Side-chain choices in a minibinder for a Bacillaceae competence protein

The target is a competence protein from Bacillaceae, or possibly one domain of it. Its site is a largely helical surface bordered by loops and strands, and the binder is a 73-residue protein with three helices.

Target sequence: MEQTMRAVYRVSANTMAILPAAQGSIIYERNQTVVHCREKPLHIIRRSCLDGGSSLEGRLDAVRYKTKLARKLPIPINMEENWFAFPTAGLRDHDCCWVFYQHIDSVVASQGEGCHIYFRDQQMIAVKKSLYTLHRQLQRTGWIMSLFLIR

Starting binder: MSFQSREYAEALAEMTLAEVRMIHRRFKAQLEQFEEDDDLGKDEKADLVRILRAMVEIAEVYIRIKEEEERRQ

Backbone model:
Amino acid sequence: MEQTMRAVYRVSANTMAILPAAQGSIIYERNQTVVHCREKPLHIIRRSCLDGGSSLEGRLDAVRYKTKLARKLPIPINMEENWFAFPTAGLRDHDCCWVFYQHIDSVVASQGEGCHIYFRDQQMIAVKKSLYTLHRQLQRTGWIMSLFLIR
Amino acid sequence: MSFQSREYAEALAEMTLAEVRMIHRRFKAQLEQFEEDDDLGKDEKADLVRILRAMVEIAEVYIRIKEEEERRQ
Repeated sequence: MEQTMRAVYRVSANTMAILPAAQGSIIYERNQTVVHCREKPLHIIRRSCLDGGSSLEGRLDAVRYKTKLARKLPIPINMEENWFAFPTAGLRDHDCCWVFYQHIDSVVASQGEGCHIYFRDQQMIAVKKSLYTLHRQLQRTGWIMSLFLIR
Repeated sequence: MSFQSREYAEALAEMTLAEVRMIHRRFKAQLEQFEEDDDLGKDEKADLVRILRAMVEIAEVYIRIKEEEERRQ
């Protein structure tokens, strides 16, 4: 591989999406930056939760408690900075992407199967999920964000 | 079942006007974009449109309340 692959990736304010790859993850950041990491997307998300002071499992439990939702739960990553991420599929699904709600501008159907998610900096990712699935995750994430805003 | 309007409304009641306006903008933009898309099944589209409209309408109520509170100064 010609590009440097990171062993560890830490979520930041610039993190827009974390996609699975054959060798871990491809991370899209603001300012046209793409990072390759050896870790799988769920491991990166789990670390980001621990960096914020609590486990992914605890955050999933809190979301279930407040919403009674069961699967594909959006979660708070950083409540002080208002970072919320949602999975595009089940957490064990090899195609599951994690997308950061605060960076999303729009979602449109692609000409093939799936959708394009456009970010506020005009970058785009392709996701193999229906438009309904993604809009449902957007609605869920916005609702959860309203419940978790700092009070 | 998947959306609980009472809990959402209670959260908005505790927000500042700026926060409610931010929430309103996001859901209104999503609703407008979603309604223009014809690629979805009619039943699935109708269900999510109903939820998004409720979220937008509730936010609009609290915007009006909070704007009125500011005008009384």

All structures and binding effects here are computed, and only experiments could confirm them. Each variant is made from the running best, initially the starting binder, and is compared with it. Replacements always refer to the binder.

In helix 2, binder Q30 hydrogen-bonds to the backbone and side chain of target H135 and rests against H135 and L138. What does Q30T do? It is predicted to be harmful. No reliable pose emerges, but threonine may be too short to make the same bonds.

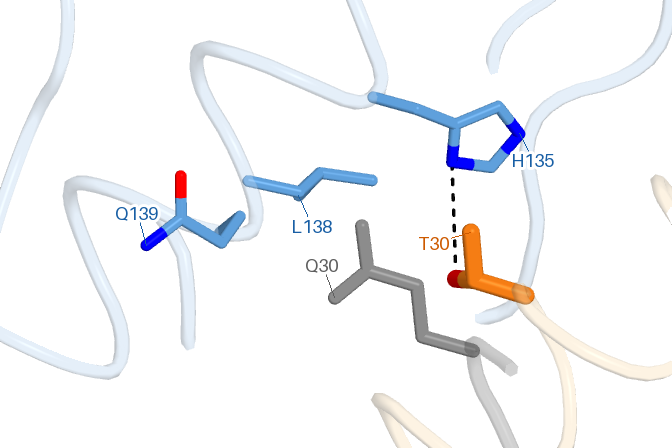
Q30T beside target H135, L138 and Q139, with the old side chain gray, the new one orange and target residues blue. Throughout, dashed lines are the polar contacts of just the one model drawn; the discussion ignores those that don't recur across predictions.

Binder Q4 bonds to the backbone of target T67 and touches W143, while binder Y8 meets target W143 and S146, and binder F27 meets target Q139 and G142. What if they change along with Q30, in Q4K/Y8F/F27M/Q30N? The set is computed to be strongly unfavorable. The pose is uncertain, and no single replacement can be blamed.

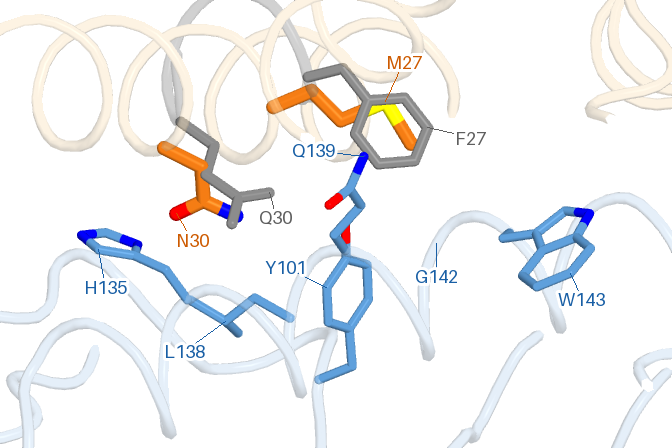
Q30N and F27M near target H135, L138, Q139 and G142.

Binder I23, in helix 2, only grazes target M145 and S146. How does its isomer fare in I23L? The replacement is predicted to be helpful and joins the running best. Leucine settles against target S146, probably because branching farther from the backbone fits this spot better.

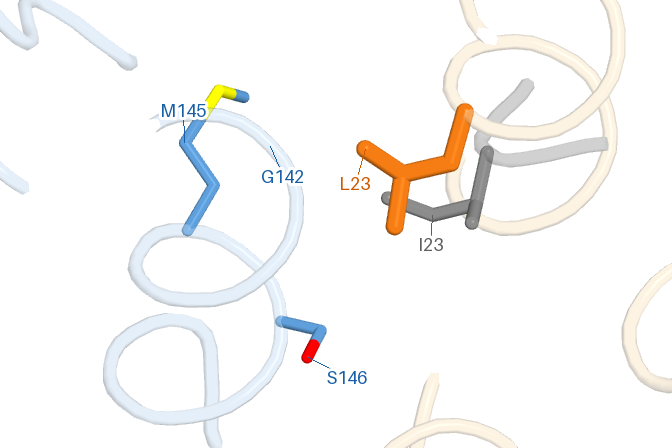
I23L with target G142, M145 and S146.

Along helix 2, E19 skims target L149 and R151, while L23, F27 and F34 touch target S146, G142 and H135, respectively. What follows from E19D/L23F/F27I/F34W? The variant is predicted to be highly deleterious. It has no dependable pose; the added bulk may crowd the interface, but the four effects cannot be separated.

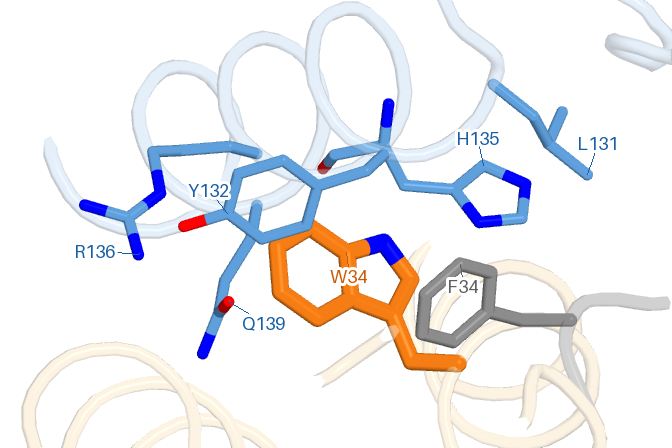
F34W among target L131, Y132, H135 and R136.

Binder L23 lies against target S146. What is the effect of L23E? It is computed to be very unfavorable. The binder cannot be placed with confidence, plausibly because a spot that accepts leucine or isoleucine would strip water from a carboxylate without compensating for the loss.

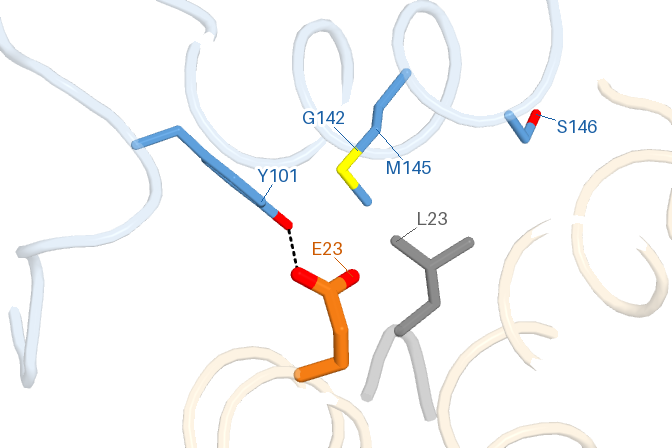
L23E with target Y101, G142, M145 and S146.

Binder E19 makes only glancing contact with target L149 and R151. How does E19Q compare? It is predicted to be highly beneficial and is carried forward. Q19 packs against target L149 and bonds to the I150 backbone, likely because an amide can donate a hydrogen bond where a carboxylate cannot. The backbone of binder E14 also gains a bond to target R151, although binder A11 leaves target S146.

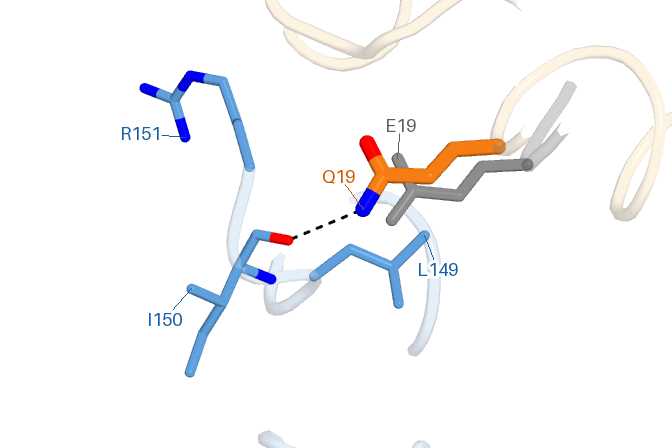
E19Q beside target L149, I150 and R151.

In helix 3, binder L48 nestles among target Y132, H135 and Q139. What happens with L48Y? It is predicted to be very harmful. There is no trustworthy pose to inspect, but a rigid phenol ring may be too large for this space.

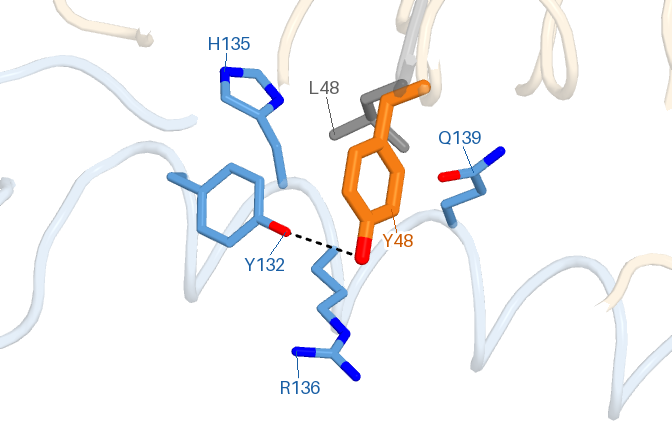
L48Y among target Y132, H135, R136 and Q139.

Binder F3, in helix 1, leans on target W143. How does F3W fare? It is computed to be unfavorable. Tryptophan still meets target W143, while distant binder Q33 loses contact with target S106. The local contacts do not explain the result.

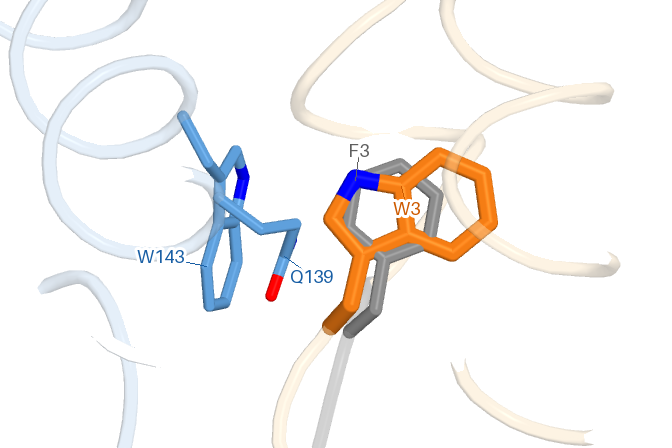
F3W with target Q139 and W143.

The ring of binder F34 rests on target H135. What does F34R bring? It is predicted to be strongly deleterious. Arginine touches and hydrogen-bonds to target H135, and binder R26 gains a bond to the target I104 backbone. However, binder Q30 loses its bonds to target H135, and binder E14 its bond to target R151. Arginine may compete with Q30, so a new hydrogen bond need not be a net gain.

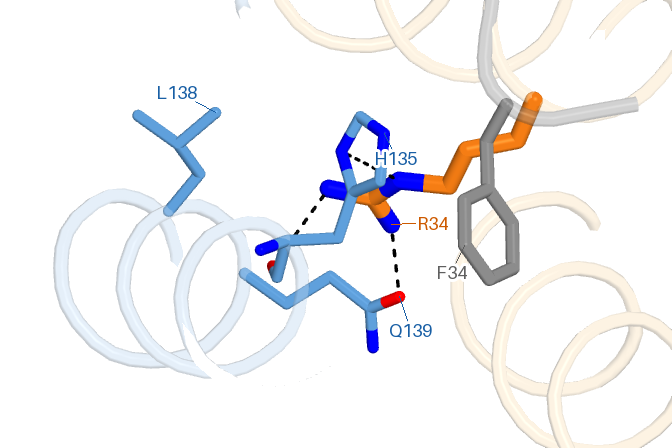
F34R near target H135, L138 and Q139.

Binder M15, in the loop after helix 1, lies on target S146 and L149. What comes of M15D? It is computed to be highly unfavorable. Aspartate finds no stable partner and the binder shifts: its Q19 and V20 reach target N82 and L149, respectively, but its F3 and Q4 leave target W143, and Q4 loses its bond to target T67. A charge beside the nonpolar L149 may drive the move.

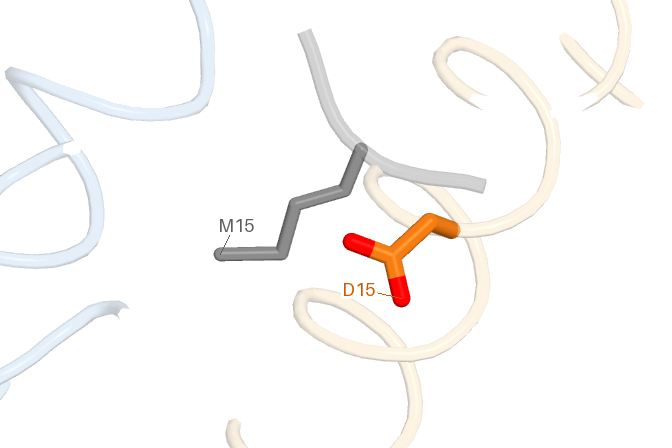
M15D, with the old binder overlaid on the new pose and no target residue near enough to draw.

Binder E7, in helix 1, scarcely reaches target K66 and L147. What does E7Q do? It is predicted to be beneficial and enters the running best. Q7 bonds to the target K66 backbone and to W143, and packs against L147; the amide probably supplies a donor that glutamate lacks. Binder F3 now meets target T67 and K68, and binder Q4 trades its bond to target T67 for one to Q139. Binder M15 and Q33 lose contact with target L149 and S106, respectively.

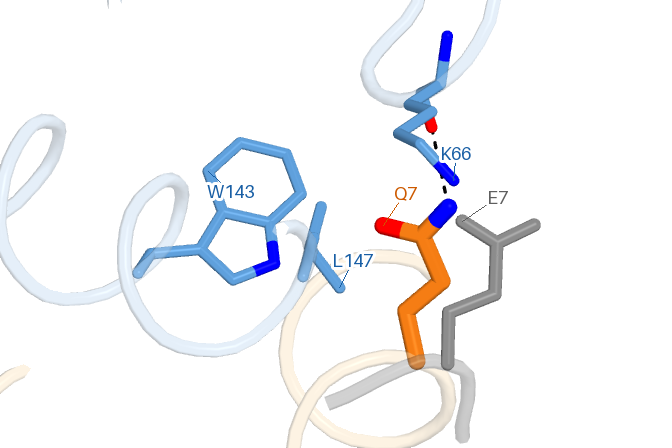
E7Q with target K66, W143 and L147.

Binder Q7 now engages target K66, W143 and L147. How does Q7W compare? It is predicted to be very harmful. Tryptophan merely brushes target L147, and the contacts just gained by binder F3 and Q4 disappear. The bulky ring presumably cannot reproduce the amide's bonding geometry.

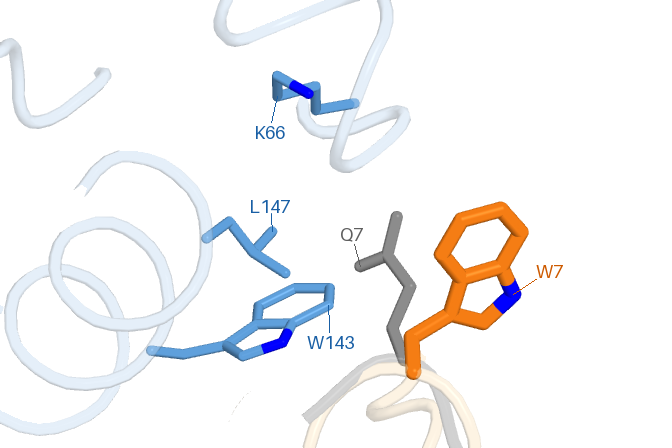
Q7W with target K66, W143 and L147.

In the running best, binder Q19 sits against target L149. What if Q19N shortens it? The replacement is predicted to be neutral, and Q19 stays. Asparagine keeps that contact, though binder E14 loses its backbone bond to target R151. An uncharged amide may matter more here than exact length.

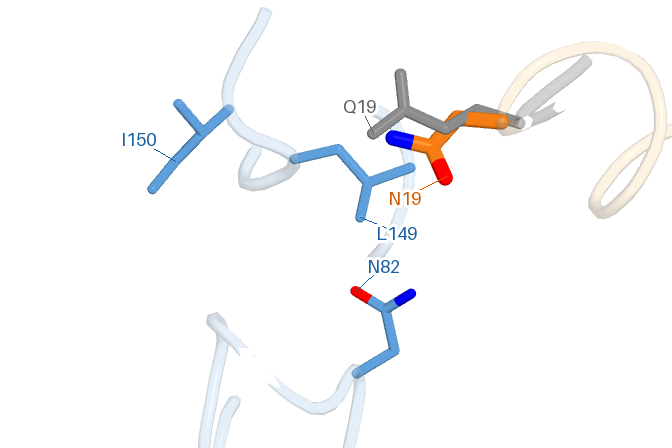
Q19N near target N82, L149 and I150.

Binder M15 touches target S146, and binder A29 in helix 2 has no steady partner. Binder loop residue D37 grazes target L131, and binder L52 in helix 3 meets target Q139. What results from M15A/A29K/D37T/L52S? The set is computed to be favorable, and all four are kept. K29 forms a salt bridge with target D105 and bonds to its backbone, while S52 bonds to target Q139. A15 and T37 only skim target L149 and L131, respectively.

Elsewhere, binder Q33 engages target D105 and S106, and the binder Q4 backbone bonds to target W143. Binder Q7 loses its bond to that tryptophan, and binder Q4 and F27 let go of target Q139. The new polar contacts may explain the gain, but no replacement is tested alone.

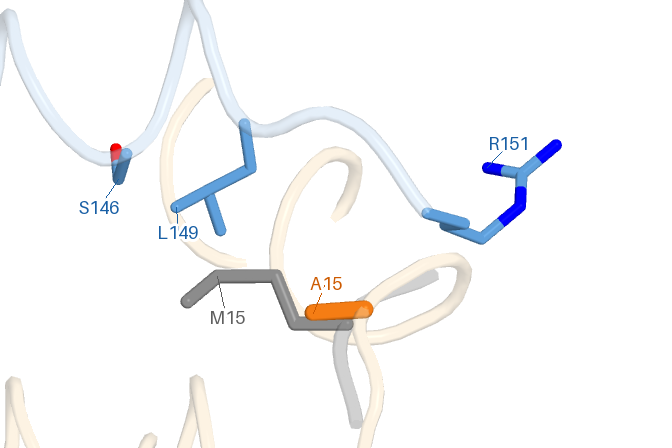
M15A near target S146, L149 and R151.

Binder F34 still rests on target H135. What does adding a hydroxyl through F34Y do? It is predicted to be harmless but no improvement, so F34 remains. Tyrosine touches target H135 and Q139, binder L23 reaches target M145, and binder Q30 bonds to target Y101. Keeping the ring probably preserves the contact that matters.

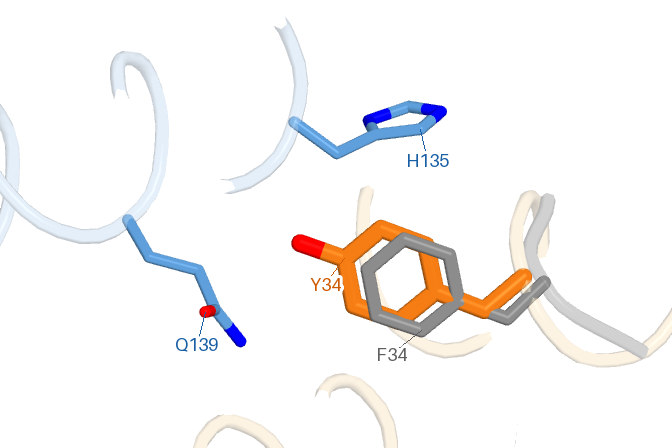
F34Y beside target H135 and Q139.

Binder Q19 holds target L149 and the I150 backbone, while binder Q30 now only brushes target Y101, L138 and Q139. Binder F34 and E44, the latter in helix 3, meet target H135 and Y132, respectively. How does Q19M/Q30Y/F34N/E44F fare? It is predicted to be severely deleterious. Losing the amide at 19 and the ring at 34 could contribute, but without a reliable pose the cause stays unresolved.

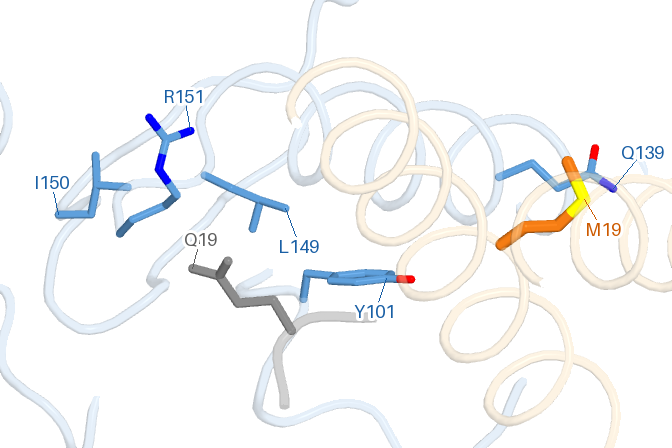
Q19M, with the variant overlaid on the earlier design's pose, and target Y101, Q139, L149, I150 and R151.

The overall best carries E7Q/M15A/E19Q/I23L/A29K/D37T/L52S. It is computed to be far more favorable than the start, and its interface is modelled with confidence.

Final binder: MSFQSRQYAEALAEATLAQVRMLHRRFKKQLEQFEETDDLGKDEKADLVRISRAMVEIAEVYIRIKEEEERRQ

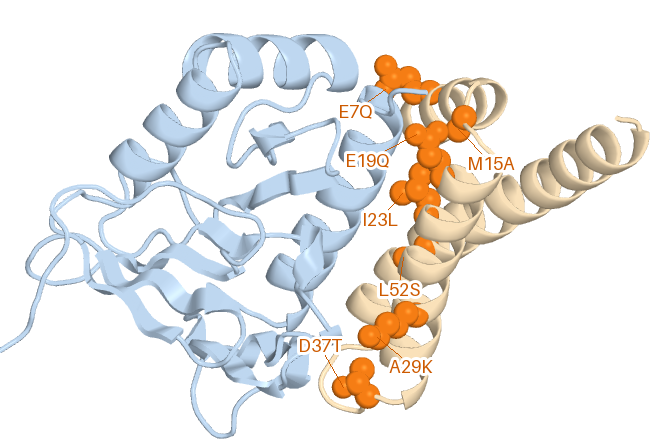
The final complex, with the target pale blue, the binder pale orange and side chains that differ from the start as orange spheres.

Against this target, the predictions favor uncharged amides at binder positions 7 and 19, where glutamine reaches the backbone of target K66 and I150; asparagine also serves at 19. They favor well-fitted nonpolar side chains: binder F3 on target W143, binder L23 on target S146, and binder L48 among target Y132, H135 and R136. Phenylalanine or tyrosine suits binder position 34, against target H135. Glutamine is preferred to threonine at 30, although its early bonds do not persist. Binder K29 facing target D105 and binder S52 facing target Q139 are supported only as part of a group. The predictions argue against acidic side chains at binder positions 7, 15, 19 and 23, arginine at 34, tryptophan at 3 or 7, and tyrosine at 48.